Sequence edits in a minibinder against an ArsR family transcriptional regulator

The target was an ArsR family transcriptional regulator from bacteria.

Target sequence: MKFRDDVKKIKALADENRLAIMLLLQGGEKCGCILLEELNITQPTLSHHMRLLCDSGLVTGRKEGKWMRYSISPEGAVAFRKMIESYVRYDVSGTECVTDCAACGCSQHWPE

Starting binder sequence: SREERRRRYRRRFERLMERLGGASEDELEAFELMLDGDADERDVEILVEMVRERARAQGIPNIEEALRELRDLLREMLRQ

In silico complex, binder last:
């Protein structure tokens, strides 16, 4: 189902450590060692968070020596912004219900 | 039922985690990935190591048997 993938992507940002990681990566590619120091978390905990961010498509990793280096995926960021816009679009200009419900009897008329 | 099976796995996990100092939010999140079927053997080892590192930092003694039971539970869940 389409919603399952979107929910997974949204959940990838629903954590304080993962939000902090995204902010750190806005400054460019970072070594996992730097992320560990900045967040004061253990290596397996970082592995958990990076697994979720990478699986969402927001982050990509590459191996460099014994460390992973992480960066924001430009394609993933574009896709994420487009996905969020599809759920929180609020600019519905020109749409109004001008029909008097008493006059038309439309108790089934849903607000838009 | 599937939902009843999921509740049984949650109860087993919670009981194990009580022996290991109580699950952290990150550990609960990782466990739910296992329940949702989005996981593999690597995820099992990540969760076991998260718990080991936290339990050691909390000074919980004699954790290795409980960690082995946790690994066995998580692997059982993968085979579902």
């Amino acid at each position: 189902m389409k919603f399952r993938d979107d929910v997974k992507k949204i959940k990838a940002l629903a954590d304080e450590n993962r939000l902090a990681i995204m902010l750190l990566l806005q400054g460019g590619e970072k070594c996992g060692c730097i992320l560990l120091e900045e967040l004061n978390i253990t290596q397996p905990t970082l592995s958990h968070h990076m697994r979720l961010l990478c699986d969402s498509g927001l982050v990509t990793g590459r191996k460099e020596g014994k460390w992973m280096r992480y960066s924001i995926s430009p394609e993933g960021a574009v896709a994420f912004r487009k996905m969020i816009e599809s759920y929180v679009r609020y600019d519905v200009s020109g749409t109004e219900c001008v029909t008097d419900c008493a006059a038309c009897g439309c108790s089934q008329h849903w607000p838009e | 039922s599937r939902e009843e099976r999921r509740r049984r796995y949650r109860r087993r996990f919670e009981r194990l985690m009580e022996r290991l100092g109580g699950a952290s939010e990150d550990e609960l999140e990782a466990f739910e990935l296992m329940l949702d079927g989005d996981a593999d053997e690597r995820d099992v080892e990540i969760l076991v190591e998260m718990v080991r590192e936290r339990a050691r930092a909390q000074g919980i003694p004699n954790i290795e048997e409980a960690l082995r039971e946790l690994r066995d539970l998580l692997r059982e869940m993968l085979r579902q």

All structures and outcomes described here are computed predictions that have not been verified by measurement.

In the first step, glutamate in place of Asp26 and asparagine in place of Glu53 were predicted to make the binder far less sticky toward the target. Binder Asp26 had sat near the like charge of target Asp15, while Glu53 had rested against target Thr42 and Pro44. The variant could not be placed reliably, so its contacts were unknown. Glutamate preserves the charge at position 26, whereas asparagine shortens and neutralizes position 53. The starting sequence remained the best design so far, and each step built on it until an improvement appeared.

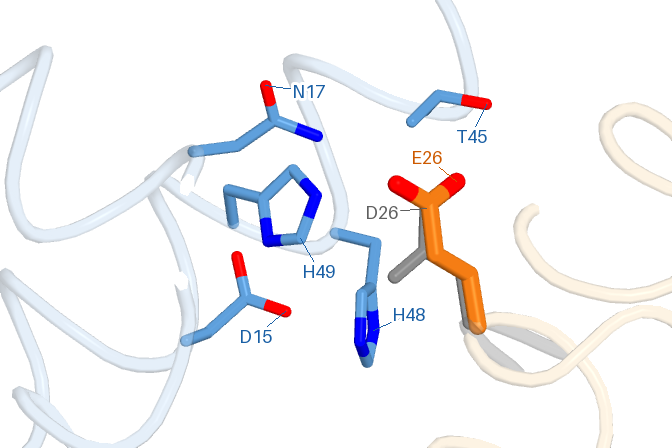
Glutamate (orange) in place of Asp26 (gray), overlaid on the earlier pose, with target Asp15, Asn17 and His49 in blue. Here and below, any dashes link polar atoms that lie close in one sampled model; a bond that most other predictions lack is treated as absent in the text.

Leucine in place of Glu29, with glycine in place of Ala39, was predicted to strongly disfavor binding. Glu29, in the binder's second helix, had formed a salt bridge with target Arg18, hydrogen-bonded to His48 and packed against His48 and Leu52. Binder loop residue Ala39 had only grazed target Arg51. No dependable complex emerged, plausibly because leucine can supply neither polar interaction.

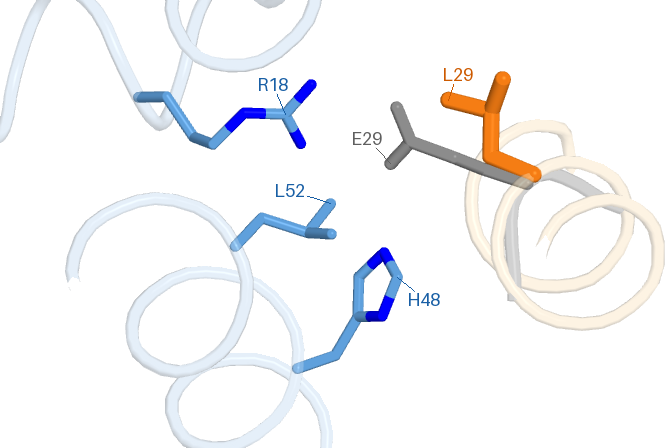
Leucine in place of Glu29, overlaid on the earlier pose, with target Arg18, His48 and Leu52.

With glutamate in place of Asp26 and glutamine in place of Glu49, predicted binding appeared essentially unaffected. The longer Glu26 hydrogen-bonded to target Asn17 and His49 and packed against the latter, but stayed near the negative Asp15. Binder Gln49 kept the contact with target Pro44. Neither edit was retained, although the tolerance of Glu26 cast suspicion on the Glu53 edit in the first step.

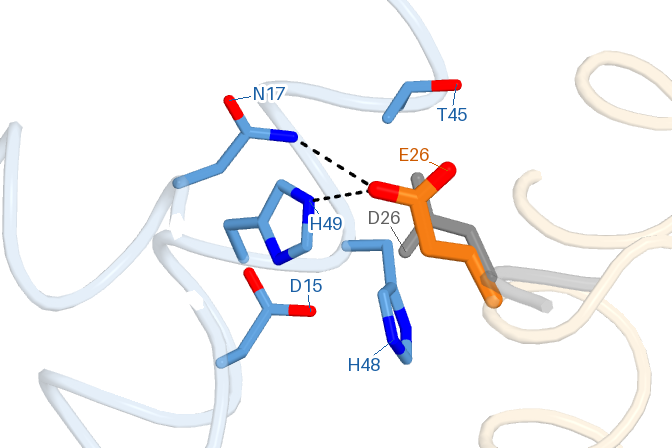
Glutamate in place of Asp26, with target Asp15, Asn17 and His49.

Aspartate in place of Glu49 and threonine in place of Glu53 left the modelled binder far less potent than the best design so far. Both original residues, in the third helix, had leaned on target Pro44. The variant had no well-defined binding position, and its shorter side chains may have been unable to reach that proline.

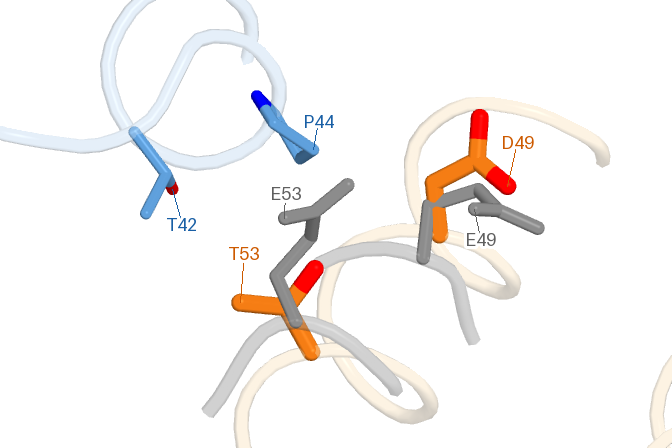
Aspartate in place of Glu49 and threonine in place of Glu53, with target Thr42 and Pro44.

Valine in place of Glu29 and lysine in place of Asp36 rendered the binder much less sticky in the prediction. No reliable arrangement was found. Valine cannot reproduce the bonds from Glu29 to target Arg18 and His48, and lysine put a positive charge where Asp36 had brushed target Arg4. Either edit could have contributed.

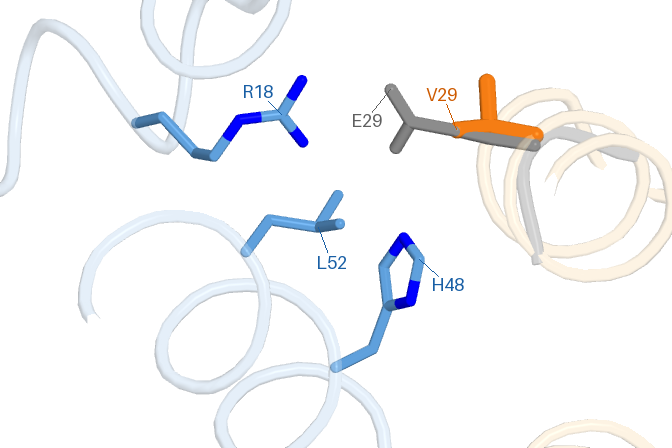
Valine in place of Glu29, overlaid on the earlier pose, with target Arg18, His48 and Leu52.

Arginine in place of both Asp26 and Glu29 was computed to weigh heavily against binding. Both acids had lain near target Asp15, so reversing their charge might have relieved repulsion, yet the binder's placement became uncertain. Arginine at position 29 probably also turned an attraction to target Arg18 into a repulsion.

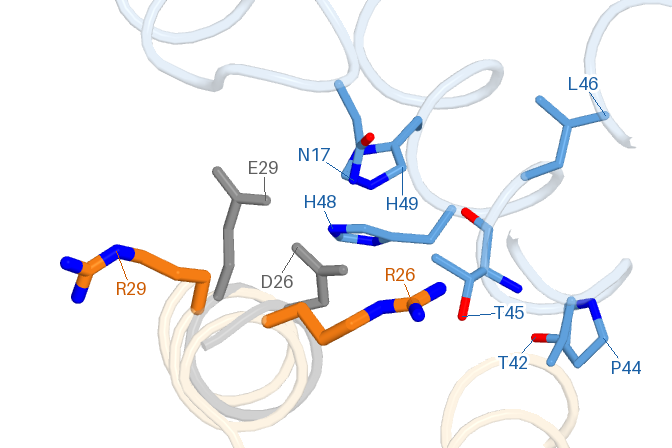
Arginine in place of Asp26 and Glu29, overlaid on the earlier pose, with target Asn17, Thr45, His48 and His49.

In the presence of arginine in place of Glu29 and alanine in place of Leu33, predicted binding appeared greatly diminished. Both original side chains had packed against target Leu52 from the second helix. The model gave no trustworthy complex, and the small alanine may have compounded the charge reversal by giving up hydrophobic contact.

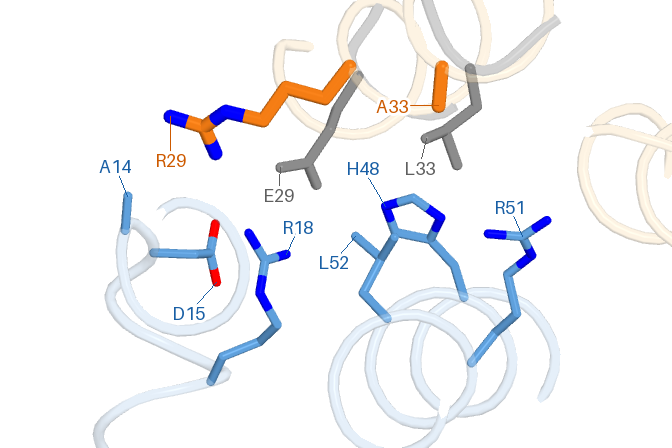
Arginine in place of Glu29 and alanine in place of Leu33, overlaid on the earlier pose, with target Asp15, Arg18, His48 and Leu52.

Alanine in place of Met17 and serine in place of Ala30 were predicted to make the binder more potent than the best design so far. Position 17, in the first helix, had no steady target contact before or after, and position 30 only skimmed target His48 in both forms. Binder Asp38 switched its salt bridge from target Arg4 to Lys8. These contacts did not explain the gain. Both edits were carried forward.

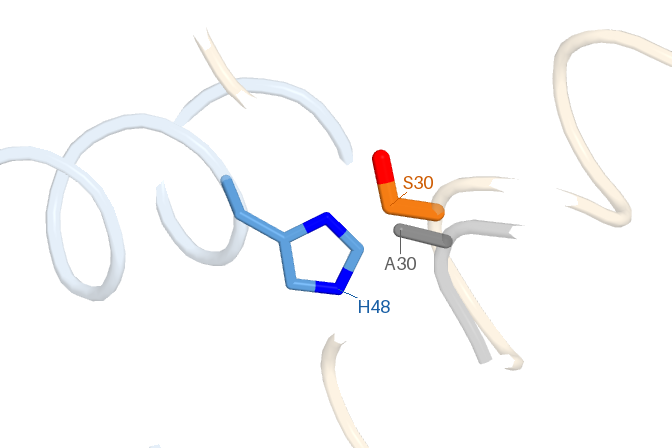
Serine in place of Ala30, with target His48.

Histidine in place of Ile46 and tryptophan in place of Met50 made the modelled binder far less sticky. From the third helix, Ile46 had covered target Ser47 and His48, and Met50 had lain across Pro44, Thr45 and His48. The variant's position was unresolved, perhaps because rigid rings fitted this surface less well than the original side chains.

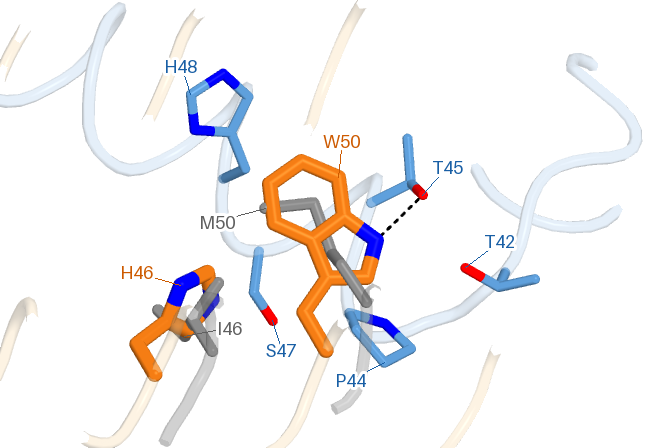
Histidine in place of Ile46 and tryptophan in place of Met50, with target Pro44, Thr45, Ser47 and His48.

Alanine in place of Ile46, together with lysine in place of Glu53, strongly disfavored binding in the model. No credible complex was obtained. Alanine removed most of the side chain that had met target Ser47 and His48, while lysine reversed the charge beside target Pro44. The two effects could not be separated.

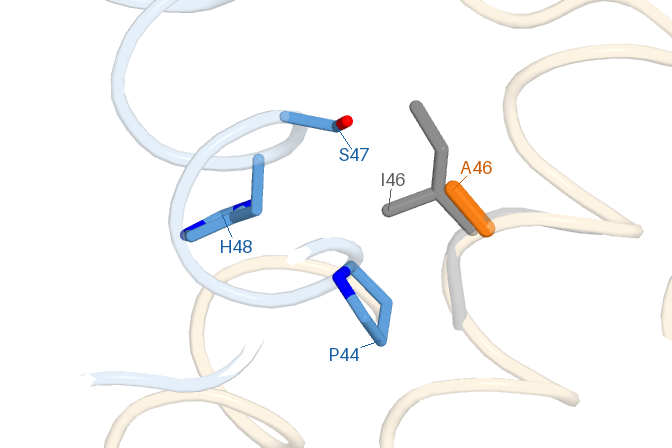
Alanine in place of Ile46, overlaid on the earlier pose, with target Pro44, Ser47 and His48.

With tryptophan in place of Leu33 and glycine in place of Ala39, predicted binding appeared enhanced. Leu33 had reached only target Leu52, whereas Trp33 spread across Arg51, Leu52 and Asp55. Gly39 lightly touched target Arg51, where Ala39 had by then no steady contact. Binder Ser30 now packed against target His48, and target Arg4 gained a backbone hydrogen bond with binder Asp36 and recovered its salt bridge with Asp38. The broad indole ring and a more flexible loop may both have helped. Both edits joined the best design so far.

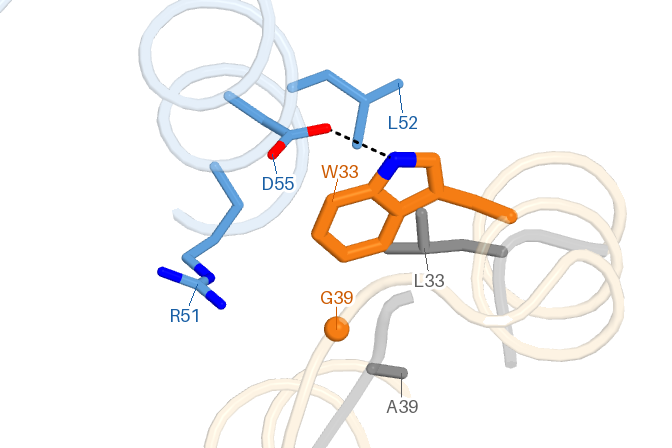
Tryptophan in place of Leu33 and glycine in place of Ala39, with target Arg51, Leu52 and Asp55.

Leucine in place of Glu29 and asparagine in place of Asp40 sharply lowered the binder's predicted potency. Glu29 had paired with target Arg18, and loop residue Asp40 with target Arg51. Neutral side chains can form neither salt bridge, which may be why the variant found no definite position on the target.

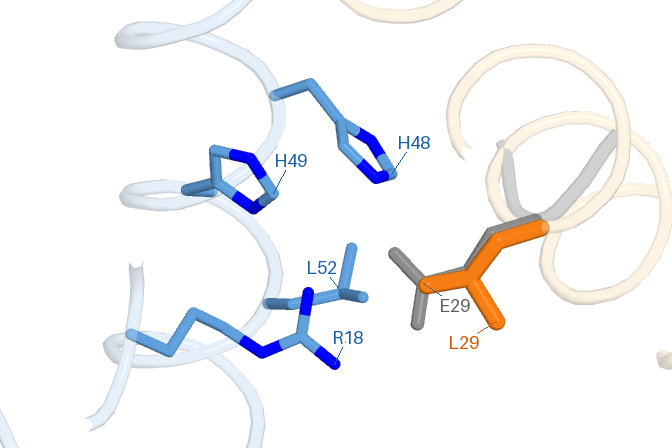
Leucine in place of Glu29, overlaid on the earlier pose, with target Arg18, His48, His49 and Leu52.

Isoleucine in place of Glu29 and glutamate in place of Arg42 were predicted to render the binder less sticky. Of the contacts at position 29, only packing against target His48 survived. In the third helix, Glu42 replaced a like-charge encounter with target Arg51 by a salt bridge, although binder Trp33 lost its contact with that arginine. The new pairing may have softened the loss, but both edits were dropped.

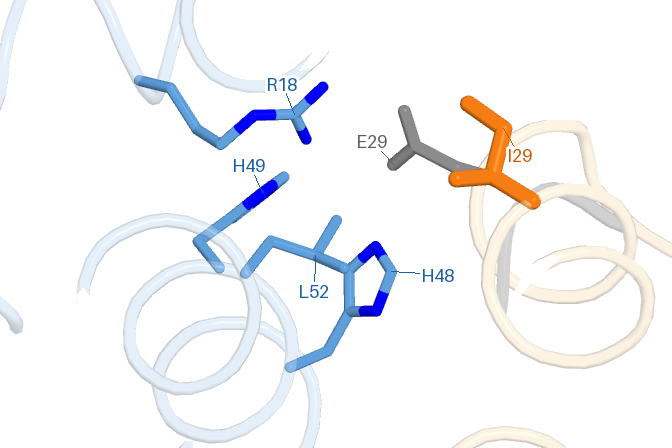
Isoleucine in place of Glu29, with target Arg18, His48 and Leu52.

Histidine in place of Glu29 and aspartate in place of Trp33 were computed to disfavor binding severely. His29 held none of the glutamate's contacts steadily, and Asp33 only just reached target Leu52. A small acid probably made a poor substitute for an aromatic ring beside the target's hydrophobic Leu52 and negative Asp55.

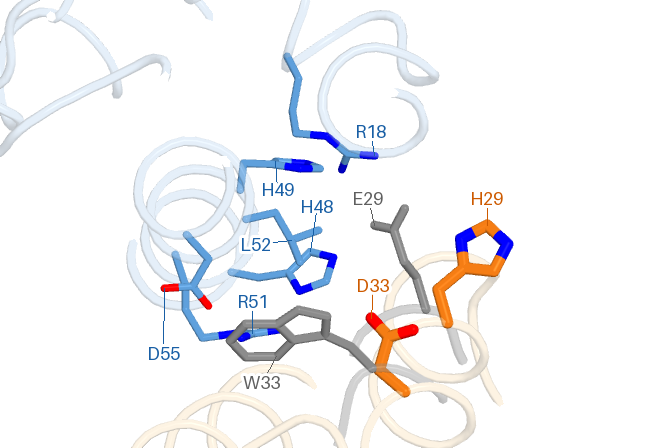
Histidine in place of Glu29 and aspartate in place of Trp33, with target Arg18, His48, Arg51, Leu52 and Asp55.

In the presence of leucine in place of Asp26 and tryptophan in place of Asp43, modelled binding appeared much weaker. Leu26 removed a charge near target Asp15 and settled against His49. Trp43, in the third helix, contacted target Arg51 and Leu52 but lacked the aspartate's salt bridge to Arg51. Binder Asp38 also lost its bridge to target Arg4. The added packing apparently could not make up for these charge pairs.

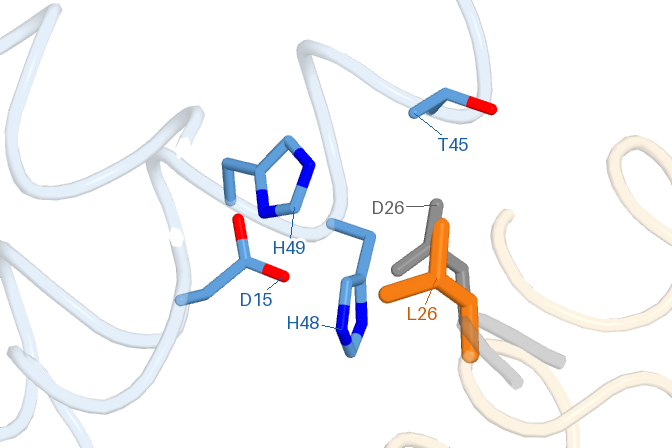
Leucine in place of Asp26, with target Asp15, His48 and His49.

Histidine in place of Asp26 and tyrosine in place of Asp43 gave a binder expected to be far less potent than the best design so far. His26 exchanged the like-charge approach to target Asp15 for a hydrogen bond and packed against Asp15 and His49. Tyr43 still touched target Arg51, without a salt bridge. This step and the previous one suggested that the charge of Asp43 mattered, though neither isolated it.

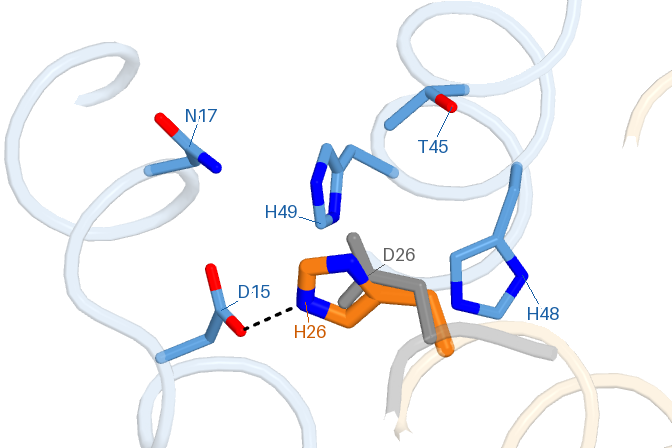
Histidine in place of Asp26, with target Asp15, Asn17 and His49.

Threonine in place of Glu29 and asparagine in place of Ile46 made the binder less sticky in the model. Thr29 stayed against target His48 but lost the glutamate's polar bonds. Asn46 traded packing against target Ser47, His48 and Arg51 for contact with Pro44 and a hydrogen bond to its backbone, which seemed insufficient compensation.

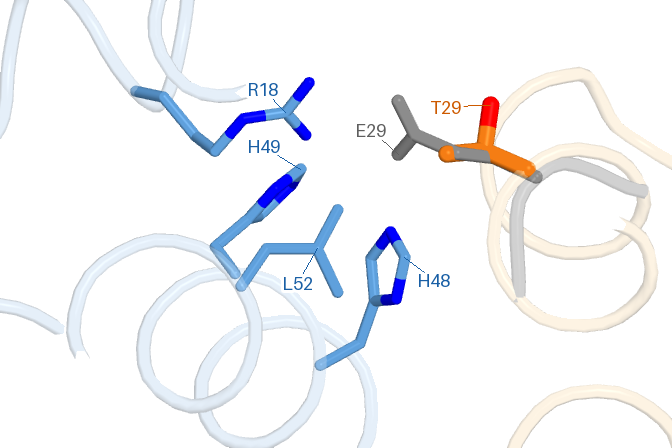
Threonine in place of Glu29, with target Arg18, His48 and Leu52.

Histidine in place of Ser30 and proline in place of Met50 were predicted to be highly unfavorable for binding. His30 added a hydrogen bond to target His48 and contact with Arg51, but Pro50 kept only Pro44 of the methionine's target partners. Binder Glu49 and Glu53 both came away from Pro44, consistent with proline distorting the third helix.

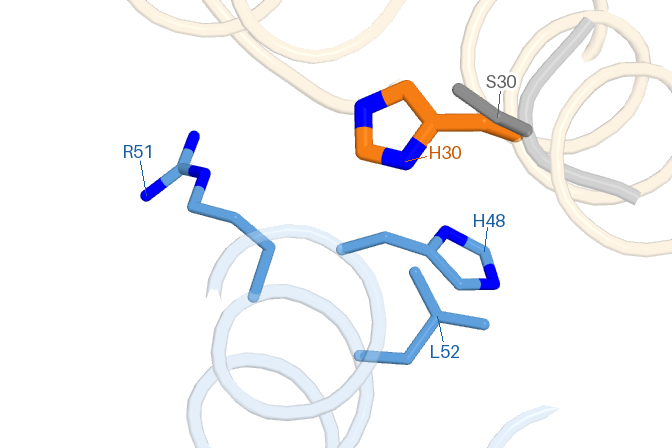
Histidine in place of Ser30, with target His48, Arg51 and Leu52.

With asparagine in place of Asp40 and alanine in place of Met50, computed binding appeared greatly reduced. The complex could not be modelled with confidence. Asparagine removed a charge that had paired with target Arg51, and alanine was probably too short to span target Pro44, Thr45 and His48.

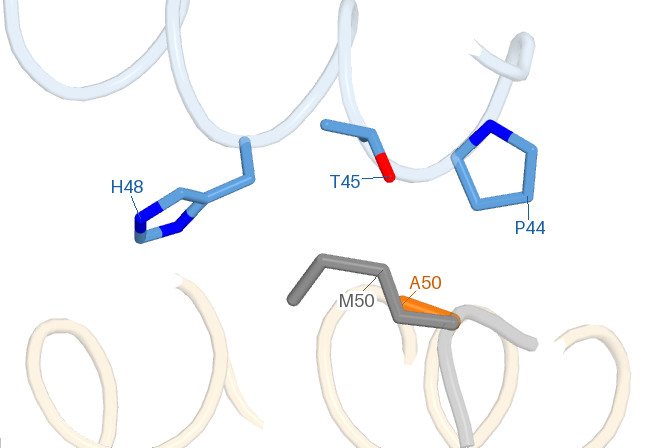
Alanine in place of Met50, with target Pro44, Thr45 and His48.

The best design overall carried alanine in place of Met17, serine in place of Ala30, tryptophan in place of Leu33 and glycine in place of Ala39. It was predicted to bind far better than the starting design, with a confidently modelled interface.

Final binder sequence: SREERRRRYRRRFERLAERLGGASEDELESFEWMLDGDGDERDVEILVEMVRERARAQGIPNIEEALRELRDLLREMLRQ

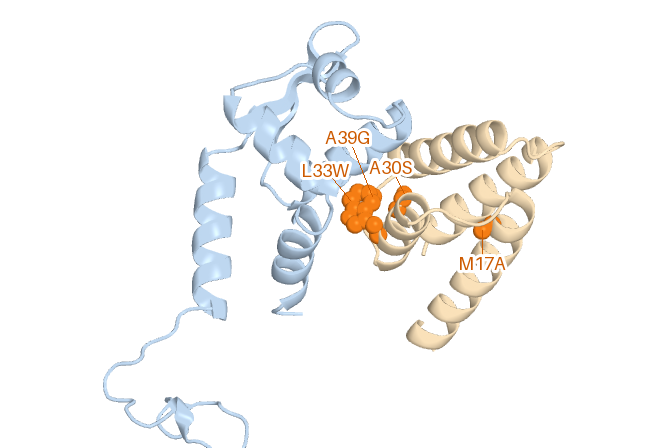
The final complex, with the target in pale blue, the binder in pale orange and side chains that differ from the start as orange spheres.

The predictions favored a binder that met the target's basic residues with acids and covered the surface from Pro44 to Leu52 with nonpolar side chains. On the binder, this meant glutamate at position 29 for target Arg18 and His48, aspartates at 40 and 43 for target Arg51, and aspartate at 38 for target Arg4 and Lys8. The preferred packing came from a large aromatic residue at 33, isoleucine at 46 and methionine at 50, with the long Glu49 and Glu53 against target Pro44. Small residues at binder positions 17, 30 and 39 accompanied the gains, and glutamate at 26 with glutamine at 49 was tolerated.

The predictions disfavored every variant that replaced binder Glu29, removed the acid at 40 or 43, shrank position 33, or altered Ile46, Met50 or Glu53. New contacts at position 26 did not rescue variants lacking Asp43. Because all edits were made in pairs, these preferences for individual positions remain inferences.